The target is a DUF4188 domain-containing protein from Micromonosporaceae.

Target sequence: MTAEIEGDFAVFITGMRINRYWKIHKWYPNFRDMRKILMALFSDPENGALCAHHAWTRRGPILIGYFRSVEQLERFANDPQQPHAEVWARYFKRMKNNGDVGVWHETFVVRSGEYEAVYDYMPSPTGLAMGTSHVPVERRGDLAVDRRATGARLAKERTAAQTAGDGKAAAGRTPSE

Starting minibinder: SDPAEDAQEALARLIILIEENKGSDNYDELSKIVKPLVEKAKKDFPDSPEVRILVDFLEDMLS

Structure prediction before any mutation:
Amino acid sequence: MTAEIEGDFAVFITGMRINRYWKIHKWYPNFRDMRKILMALFSDPENGALCAHHAWTRRGPILIGYFRSVEQLERFANDPQQPHAEVWARYFKRMKNNGDVGVWHETFVVRSGEYEAVYDYMPSPTGLAMGTSHVPVERRGDLAVDRRATGARLAKERTAAQTAGDGKAAAGRTPSE
Amino acid sequence: SDPAEDAQEALARLIILIEENKGSDNYDELSKIVKPLVEKAKKDFPDSPEVRILVDFLEDMLS
Repeated sequence: MTAEIEGDFAVFITGMRINRYWKIHKWYPNFRDMRKILMALFSDPENGALCAHHAWTRRGPILIGYFRSVEQLERFANDPQQPHAEVWARYFKRMKNNGDVGVWHETFVVRSGEYEAVYDYMPSPTGLAMGTSHVPVERRGDLAVDRRATGARLAKERTAAQTAGDGKAAAGRTPSE
Repeated sequence: SDPAEDAQEALARLIILIEENKGSDNYDELSKIVKPLVEKAKKDFPDSPEVRILVDFLEDMLS
């Protein structure tokens, strides 16, 4: 099985490292706040969240989020009315320069067709397939390079079809730059 | 690895597991599994203040 998604998308990975387990008041609220962020994120499709996957490491949790676009992710992250800004403010208040908890994140922009995914003997969709189409691997190819090439071809075909449809509905405007 | 630190990690994971399952259909069964594990850590590490803090938090969660 593989995953199908059209166009560009973003992957967001964030984690917390519990540097001192017994400092519960430093790390426990961050778990509860993360649930609050996820509820807000998925409450509005305009936020662009497709799915999220949780993992536990030896020292704390990791969240892997898949977004329709990096622009939507950045808009949500920078919105002062979203729980993300409030969570960061509470984190800095709790961190009185002693380092009991570490936080990190990474953002990756994926260009259309520049991904490959394979799922075998999975009882349910995981990762990217949680928020996209979960289809037979034959639809995209047997090798990673072939799956990316198929993705690029299909993205080009979709863009051509959209341009033909948009030409019927309205004249497009292109920026001069 | 340090056995007391390994116990701290295990207890911290149990705190998260209990929090994630509060109000679920599985909570009562989970609580029955977790309680003996907390008692074992308490018995095995009686002189660890760090383990005791984590045990006390779990005991309050499960009460």

All structures and changes in binding described here come from a computational model, and none was observed in an experiment.

Q: What does E5Q/Q8H/E19L do to the starting design?

A: All three positions lie on the binder's first helix. Glu5 forms a salt bridge with the target's Arg59, Gln8 rests on its Tyr21, and Glu19 hydrogen-bonds to its Tyr28. The mutant is a far poorer predicted binder, and the model cannot place it reliably. Losing two acids beside an arginine-rich surface may be the cause, but the mutations cannot be judged separately.

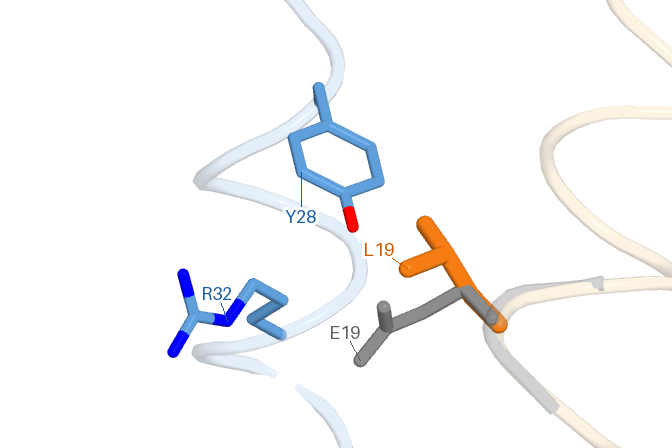
E19L near the target's Tyr28 and Arg32, laid onto the earlier pose, with the old side chain gray, the new one orange and target residues blue. Only one of the repeated predictions is pictured each time, with dashes for its possible hydrogen bonds; the text follows the consensus of the predictions, so the two can differ.

Q: How does E20M fare?

A: Glu20, on the first helix, has no steady contact with the target. The mutation is predicted to improve binding, and this becomes the working design. Met20 lies against the target's Phe31 and Trp56, and its backbone hydrogen-bonds to Arg35. Neighboring Glu19 also gains a salt bridge to the target's Arg32. A flexible, oily side chain probably suits the aromatic patch better than an acid.

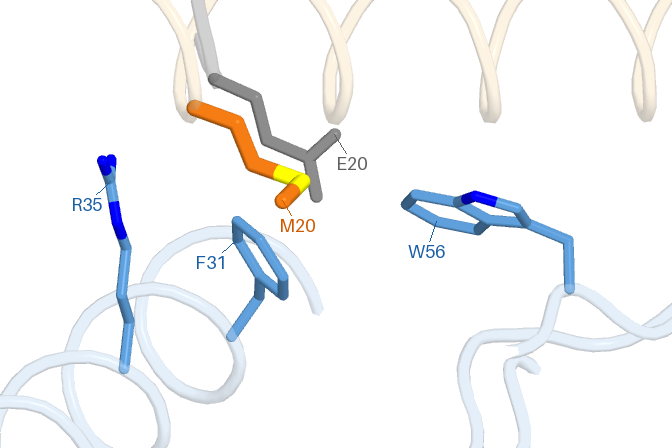
E20M with the target's Phe31, Arg35 and Trp56.

Q: What about D6E/E50M?

A: Asp6 pairs with the target's Arg58, while Glu50, on the binder's third helix, touches the target's Trp22. The mutant scores far below the working design. Met50 still meets Trp22, but Glu6 finds no steady partner, and the binder's Glu5 also loses Arg58. Weaker pairing with that arginine may contribute, though neither mutation is isolated.

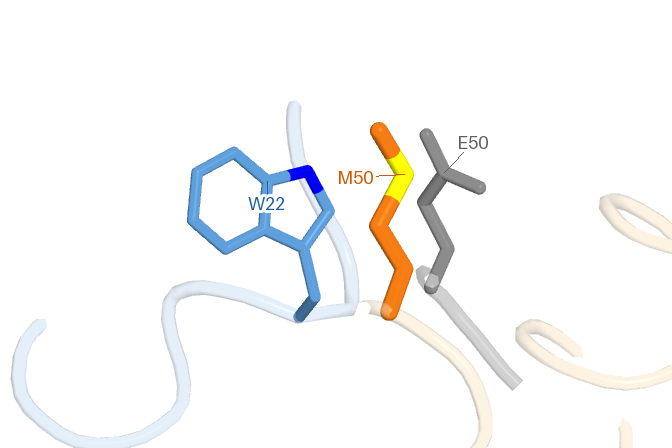
E50M beside the target's Trp22.

Q: What happens with E19R?

A: Glu19 hydrogen-bonds to the target's Tyr28, touches Phe31, and forms salt bridges with Arg32 and Arg35. Reversing its charge is predicted to be very damaging. No dependable pose emerges, plausibly because the new arginine would face two positive charges.

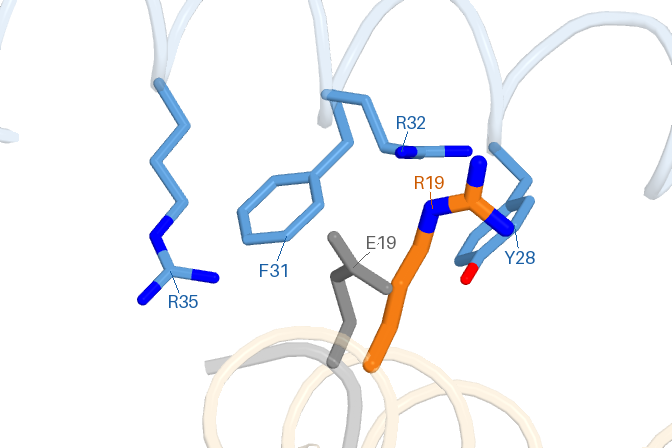
E19R laid onto the earlier pose, with the target's Tyr28, Phe31, Arg32 and Arg35.

Q: What is the effect of L54N?

A: Leu54, on the third helix, nestles among the target's Tyr21, Trp22 and Ile24. The mutation is predicted to impair binding severely, and the binder's position becomes uncertain. Asparagine's polar amide is likely a bad match for this hydrophobic cluster.

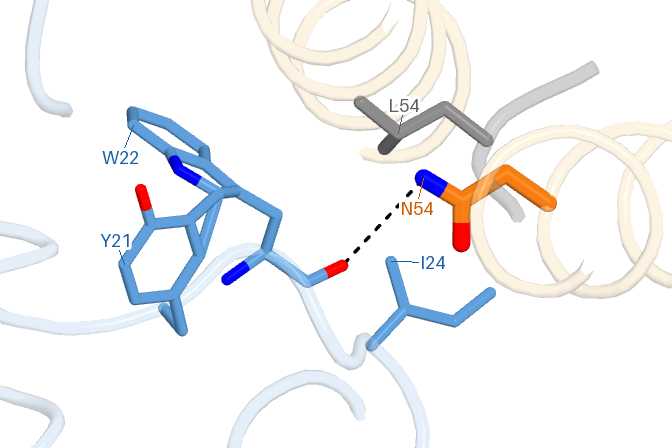
L54N with the target's Tyr21, Trp22 and Ile24.

Q: How does E19Q compare with the working design?

A: This keeps the shape of Glu19 but removes the charge that pairs with the target's Arg32 and Arg35. The mutant is a much poorer predicted binder. Gln19 retains the hydrogen bond to Tyr28, yet both salt bridges are gone. Together with E19R, this suggests that the negative charge itself matters here.

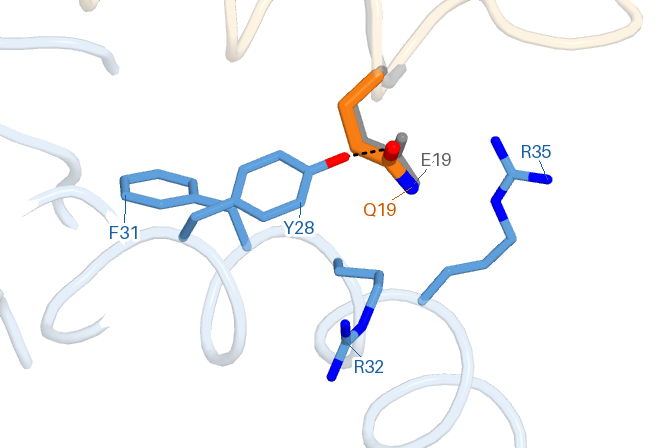
E19Q with the target's Tyr28, Phe31, Arg32 and Arg35.

Q: What comes of A12M/L54F/M61F?

A: Ala12 sits against the target's Tyr21 and Trp27, Leu54 meets its Tyr21, Trp22 and Ile24, and Met61 only grazes its Tyr28. The combination is predicted to be very harmful. Met12 reaches further, to the target's Ile18 and Arg59, Phe54 keeps the same partners, and Phe61 settles on Tyr28. However, the binder's Glu5 loses both its salt bridges. The added bulk may shift the helices, although no single mutation can be blamed.

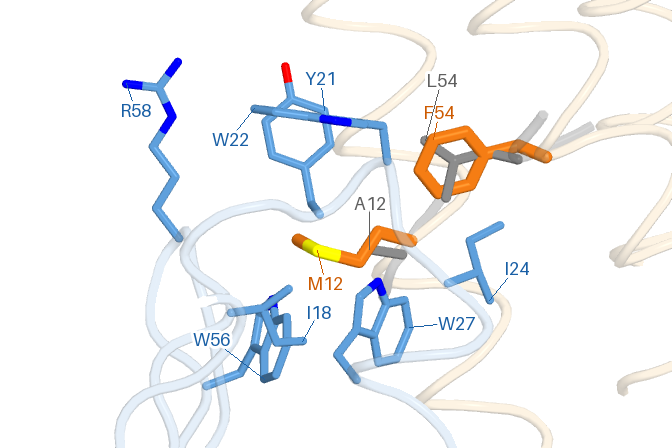
A12M and L54F amid target residues including Ile18, Tyr21, Trp22, Ile24 and Trp27.

Q: What does R13L change?

A: Arg13, on the first helix, lies against the target's Trp56. The mutant scores far below the working design. Leu13 loses that contact and just brushes the target's Thr57. A long, positively charged side chain can stretch across a tryptophan ring, which the shorter, branched leucine probably cannot do from here.

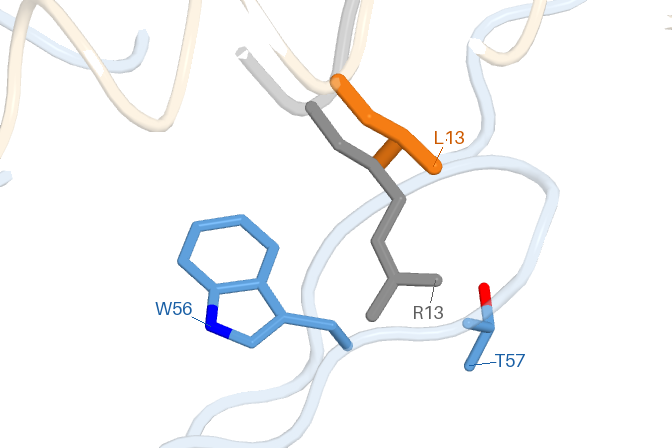
R13L with the target's Trp56 and Thr57.

Q: And E9D/R13K/I16F?

A: These share one face of the first helix. Glu9 touches the target's Tyr21 and pairs with Arg58, Arg13 rests on Trp56, and Ile16 contacts Trp27, Phe31 and Trp56. The mutant is a better predicted binder and becomes the working design.

Asp9 gives up the salt bridge but hydrogen-bonds to the target's Tyr21, Trp56 and Arg59 backbone. Lys13 stays on Trp56. Phe16 spreads across the target's Phe31, Met34, His54, Trp56 and Pro61. Both the new hydrogen bonds and the fuller packing could help, and this mutant cannot divide the credit.

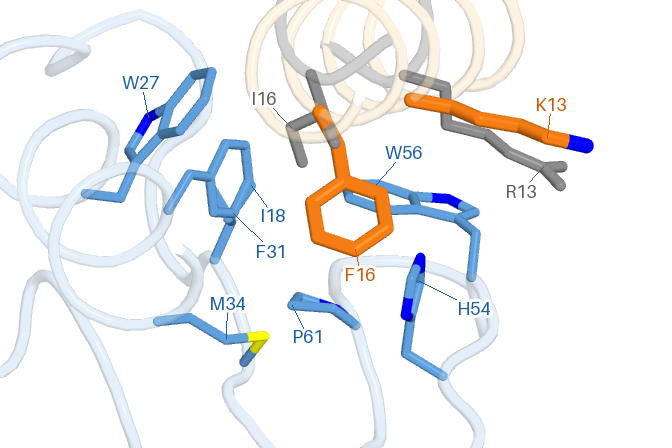
I16F and R13K with target residues including Phe31, Met34, His54, Trp56 and Pro61.

Q: Does D6P/I15V make a difference?

A: Asp6 forms a salt bridge with the target's Arg58, and Ile15 touches its Trp27, Tyr28 and Phe31. The pair is predicted to be harmless but no advance, so it is not kept. Pro6 has no steady contact, while Val15 reaches all three rings. The salt bridge appears dispensable in this design, and a slightly smaller hydrophobic residue seems sufficient at position 15.

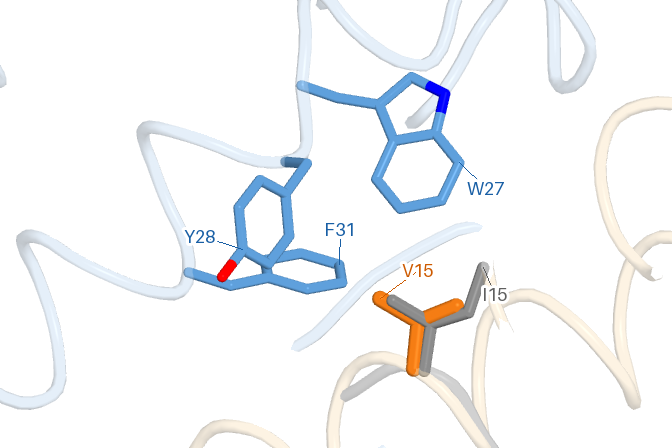
I15V with the target's Trp27, Tyr28 and Phe31.

Q: What about D6N on its own?

A: This neutralizes Asp6, a partner of the target's Arg58. The mutation is predicted to be tolerated, with no real gain, and Asp6 stays. Asn6 hydrogen-bonds to the same arginine, again suggesting that charge is optional here.

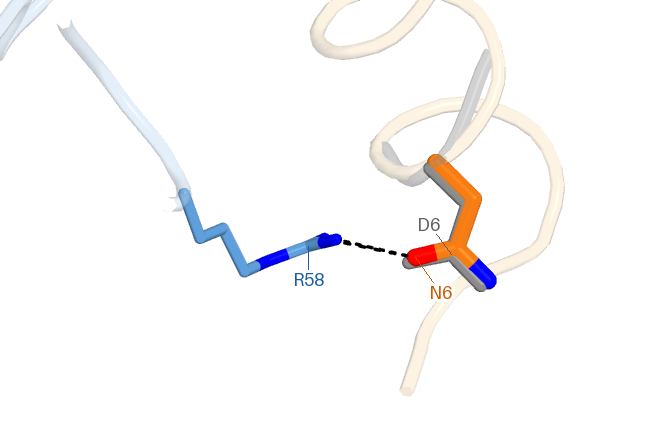
D6N beside the target's Arg58.

Q: How does F16V turn out?

A: Phe16 covers the target's Phe31, Met34, His54, Trp56 and Pro61. Valine is predicted to impair binding greatly. It reaches only Phe31 and Trp56, and the binder's Asp9 and Ala12 lose hold of Trp56 too. The large ring seems both to fill this pocket and to steady the contacts around it.

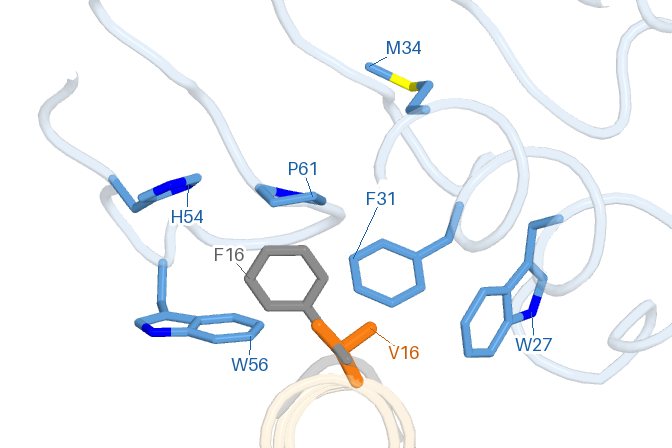
F16V with the target's Trp27, Phe31, Met34, His54, Trp56 and Pro61.

Q: What follows from D6S/A12R?

A: Asp6 pairs with the target's Arg58, and Ala12 is tucked against its Tyr21, Trp27 and Trp56. The mutant is a far poorer predicted binder, with no trustworthy pose. Since position 6 has accepted other residues in this design, the likelier cause is a long, charged arginine in the alanine's small space, though it is not tested alone.

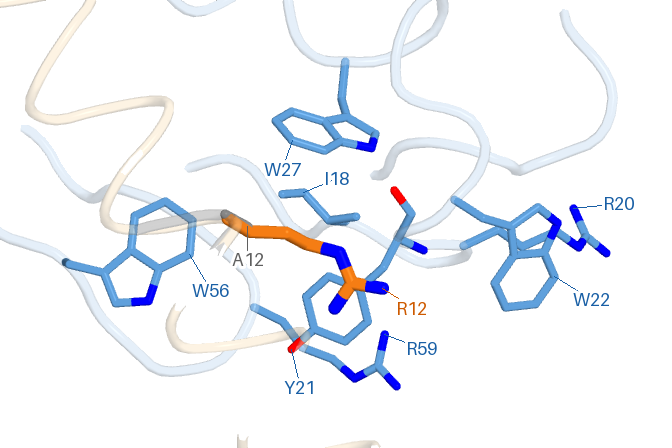
A12R laid onto the earlier pose, with target residues including Tyr21, Trp27, Trp56 and Arg59.

Q: What does D9Y do?

A: Asp9 hydrogen-bonds to the target's Tyr21, Trp56 and Arg59 backbone. The mutation is predicted to be highly damaging. Tyr9 still leans on Tyr21, Trp56 and Arg58 but makes none of those bonds. A bulky ring apparently cannot replace a compact polar group here.

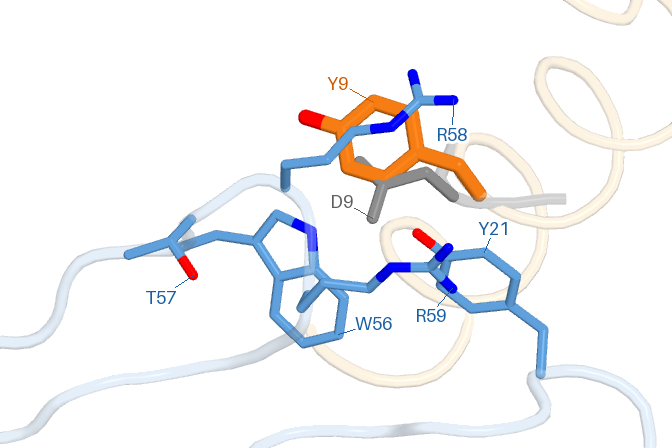
D9Y with the target's Tyr21, Trp56, Thr57, Arg58 and Arg59.

Q: How does A12M fare by itself?

A: Ala12 fits against the target's Tyr21, Trp27 and Trp56. The mutant scores below the working design. Met12 adds contacts with the target's Ile18 and Arg59, but positions 9, 12 and 13 of the binder all lose Trp56. The larger side chain may wedge the helix away from that tryptophan, costing more than it adds.

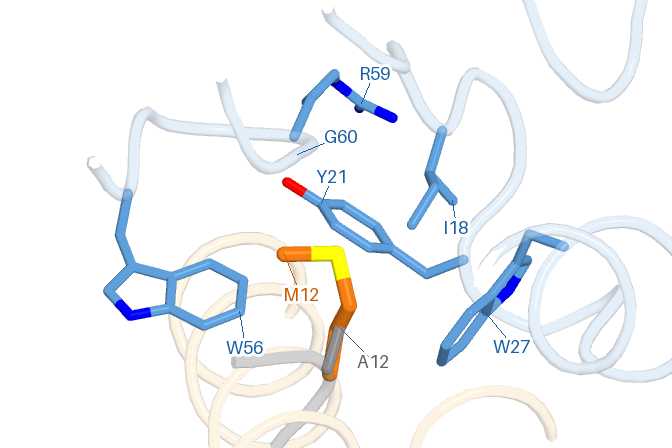
A12M with target residues including Ile18, Tyr21, Trp27, Trp56 and Arg59.

Q: What is the result of D9N?

A: The amide keeps the size of Asp9, which bonds to the target's Tyr21, Trp56 and Arg59 backbone, but drops its charge. The mutant scores about level with the working design and is not adopted. Asn9 hydrogen-bonds to Trp56 and the backbone of Arg58. Set beside D9Y, this suggests that small size and hydrogen bonding count for more than charge.

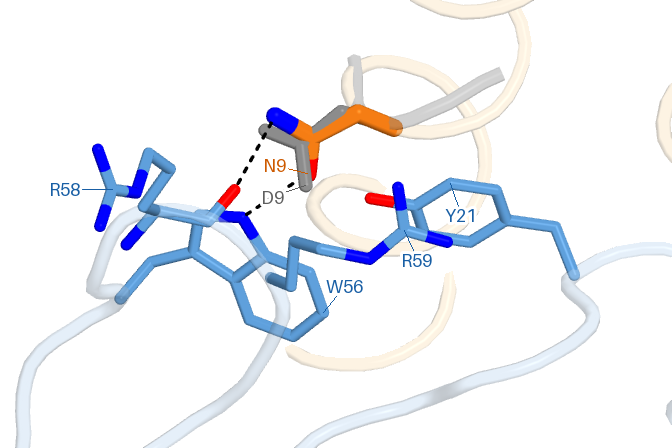
D9N with the target's Tyr21, Trp56, Arg58 and Arg59.

Q: What happens with E5Y/L54F?

A: Glu5 forms salt bridges with the target's Arg58 and Arg59, and Leu54 now touches its Tyr21, Ile24 and Trp27. The pair is predicted to be harmful. Tyr5 rests on Tyr21 and hydrogen-bonds to Arg59, but the salt bridges are lost. Phe54 gains no new partners, and the binder's Glu50 slips off the target's Trp22. Either lost charge or extra bulk could be responsible.

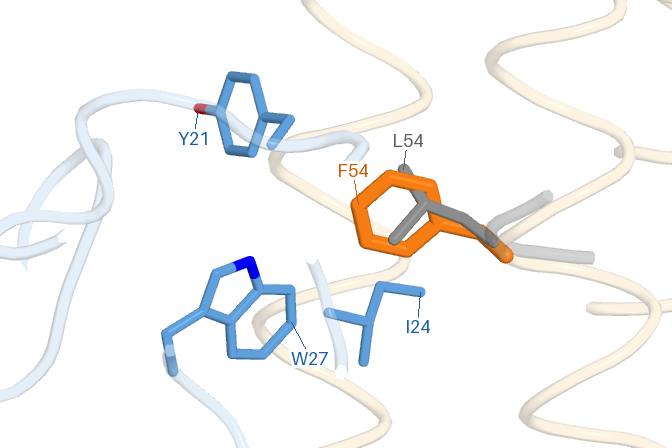
L54F with the target's Tyr21, Ile24 and Trp27.

Q: Does K22A matter?

A: Lys22, in the loop after the first helix, makes only glancing contact with the target's Tyr28. Predicted binding is essentially unchanged, and the lysine is retained. Ala22 touches the target's Arg35. At this edge of the interface, the long side chain probably contributes little.

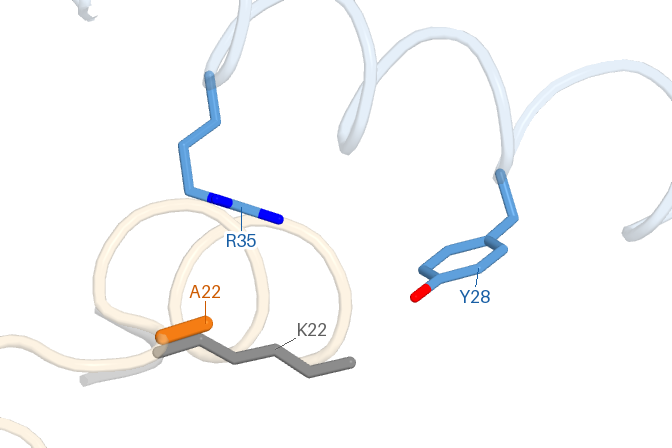
K22A with the target's Tyr28 and Arg35.

Q: What does Q8M/E50R do?

A: Gln8 lies on the target's Tyr21, and Glu50 on its Trp22. The pair is predicted to be advantageous and is carried forward. Met8 and Arg50 keep the same partners, and the binder's Glu5 gains a contact with Tyr21. Methionine and arginine both sit well on aromatic rings, which may explain the gain, but the contacts change little and neither mutation is isolated.

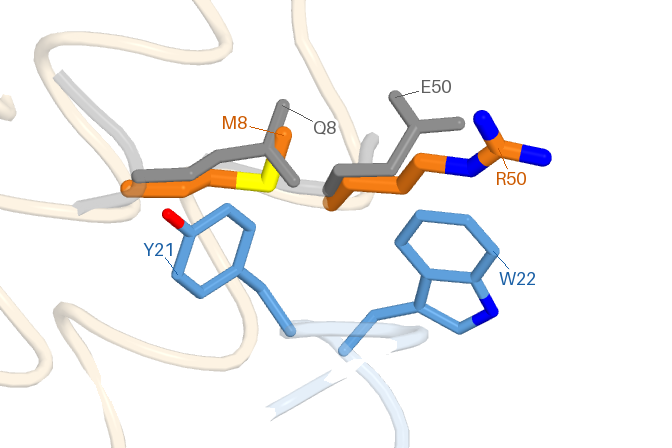
Q8M and E50R with the target's Tyr21 and Trp22.

The best design overall carries Q8M/E9D/R13K/I16F/E20M/E50R. It is a far better predicted binder than the starting design, and its interface is modelled with confidence.

Final sequence: SDPAEDAMDALAKLIFLIEMNKGSDNYDELSKIVKPLVEKAKKDFPDSPRVRILVDFLEDMLS

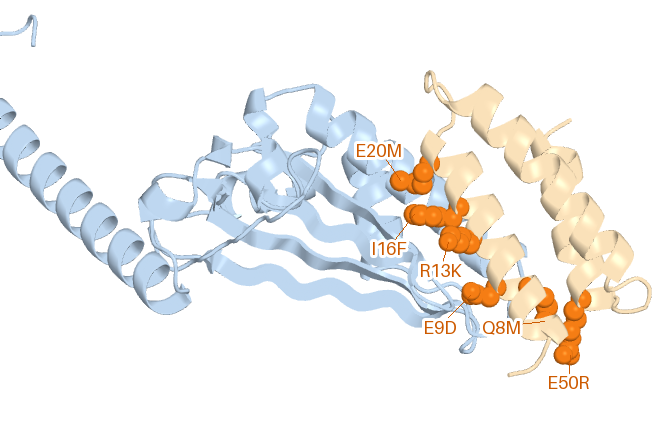
The final complex, with the target pale blue, the binder pale orange and the side chains that differ from the start as orange spheres.

For this target, the predictions favor a hydrophobic center flanked by specific polar contacts. The binder's first helix does most of the work. It needs a large ring at position 16 for the pocket around the target's Phe31 and Trp56, with methionine beside it at 20 and a tiny alanine at 12. Position 19 calls for an acid facing the target's Arg32 and Arg35, position 9 for a short hydrogen-bonding residue such as aspartate or asparagine, and position 13 for a long basic side chain across Trp56.

On the third helix, Leu54 is favored against the target's Tyr21 and Ile24, with Ile53 and Phe57 extending the hydrophobic patch. Met8 and Arg50 are supported as a pair, and Glu5 stays paired with the target's Arg58 and Arg59. Binder positions 6, 15 and 22 allow some variation.

The models argue against bulk at 9 or 12, leucine at 13, a small residue at 16, loss of the negative charge at 19, and a polar residue such as asparagine at 54.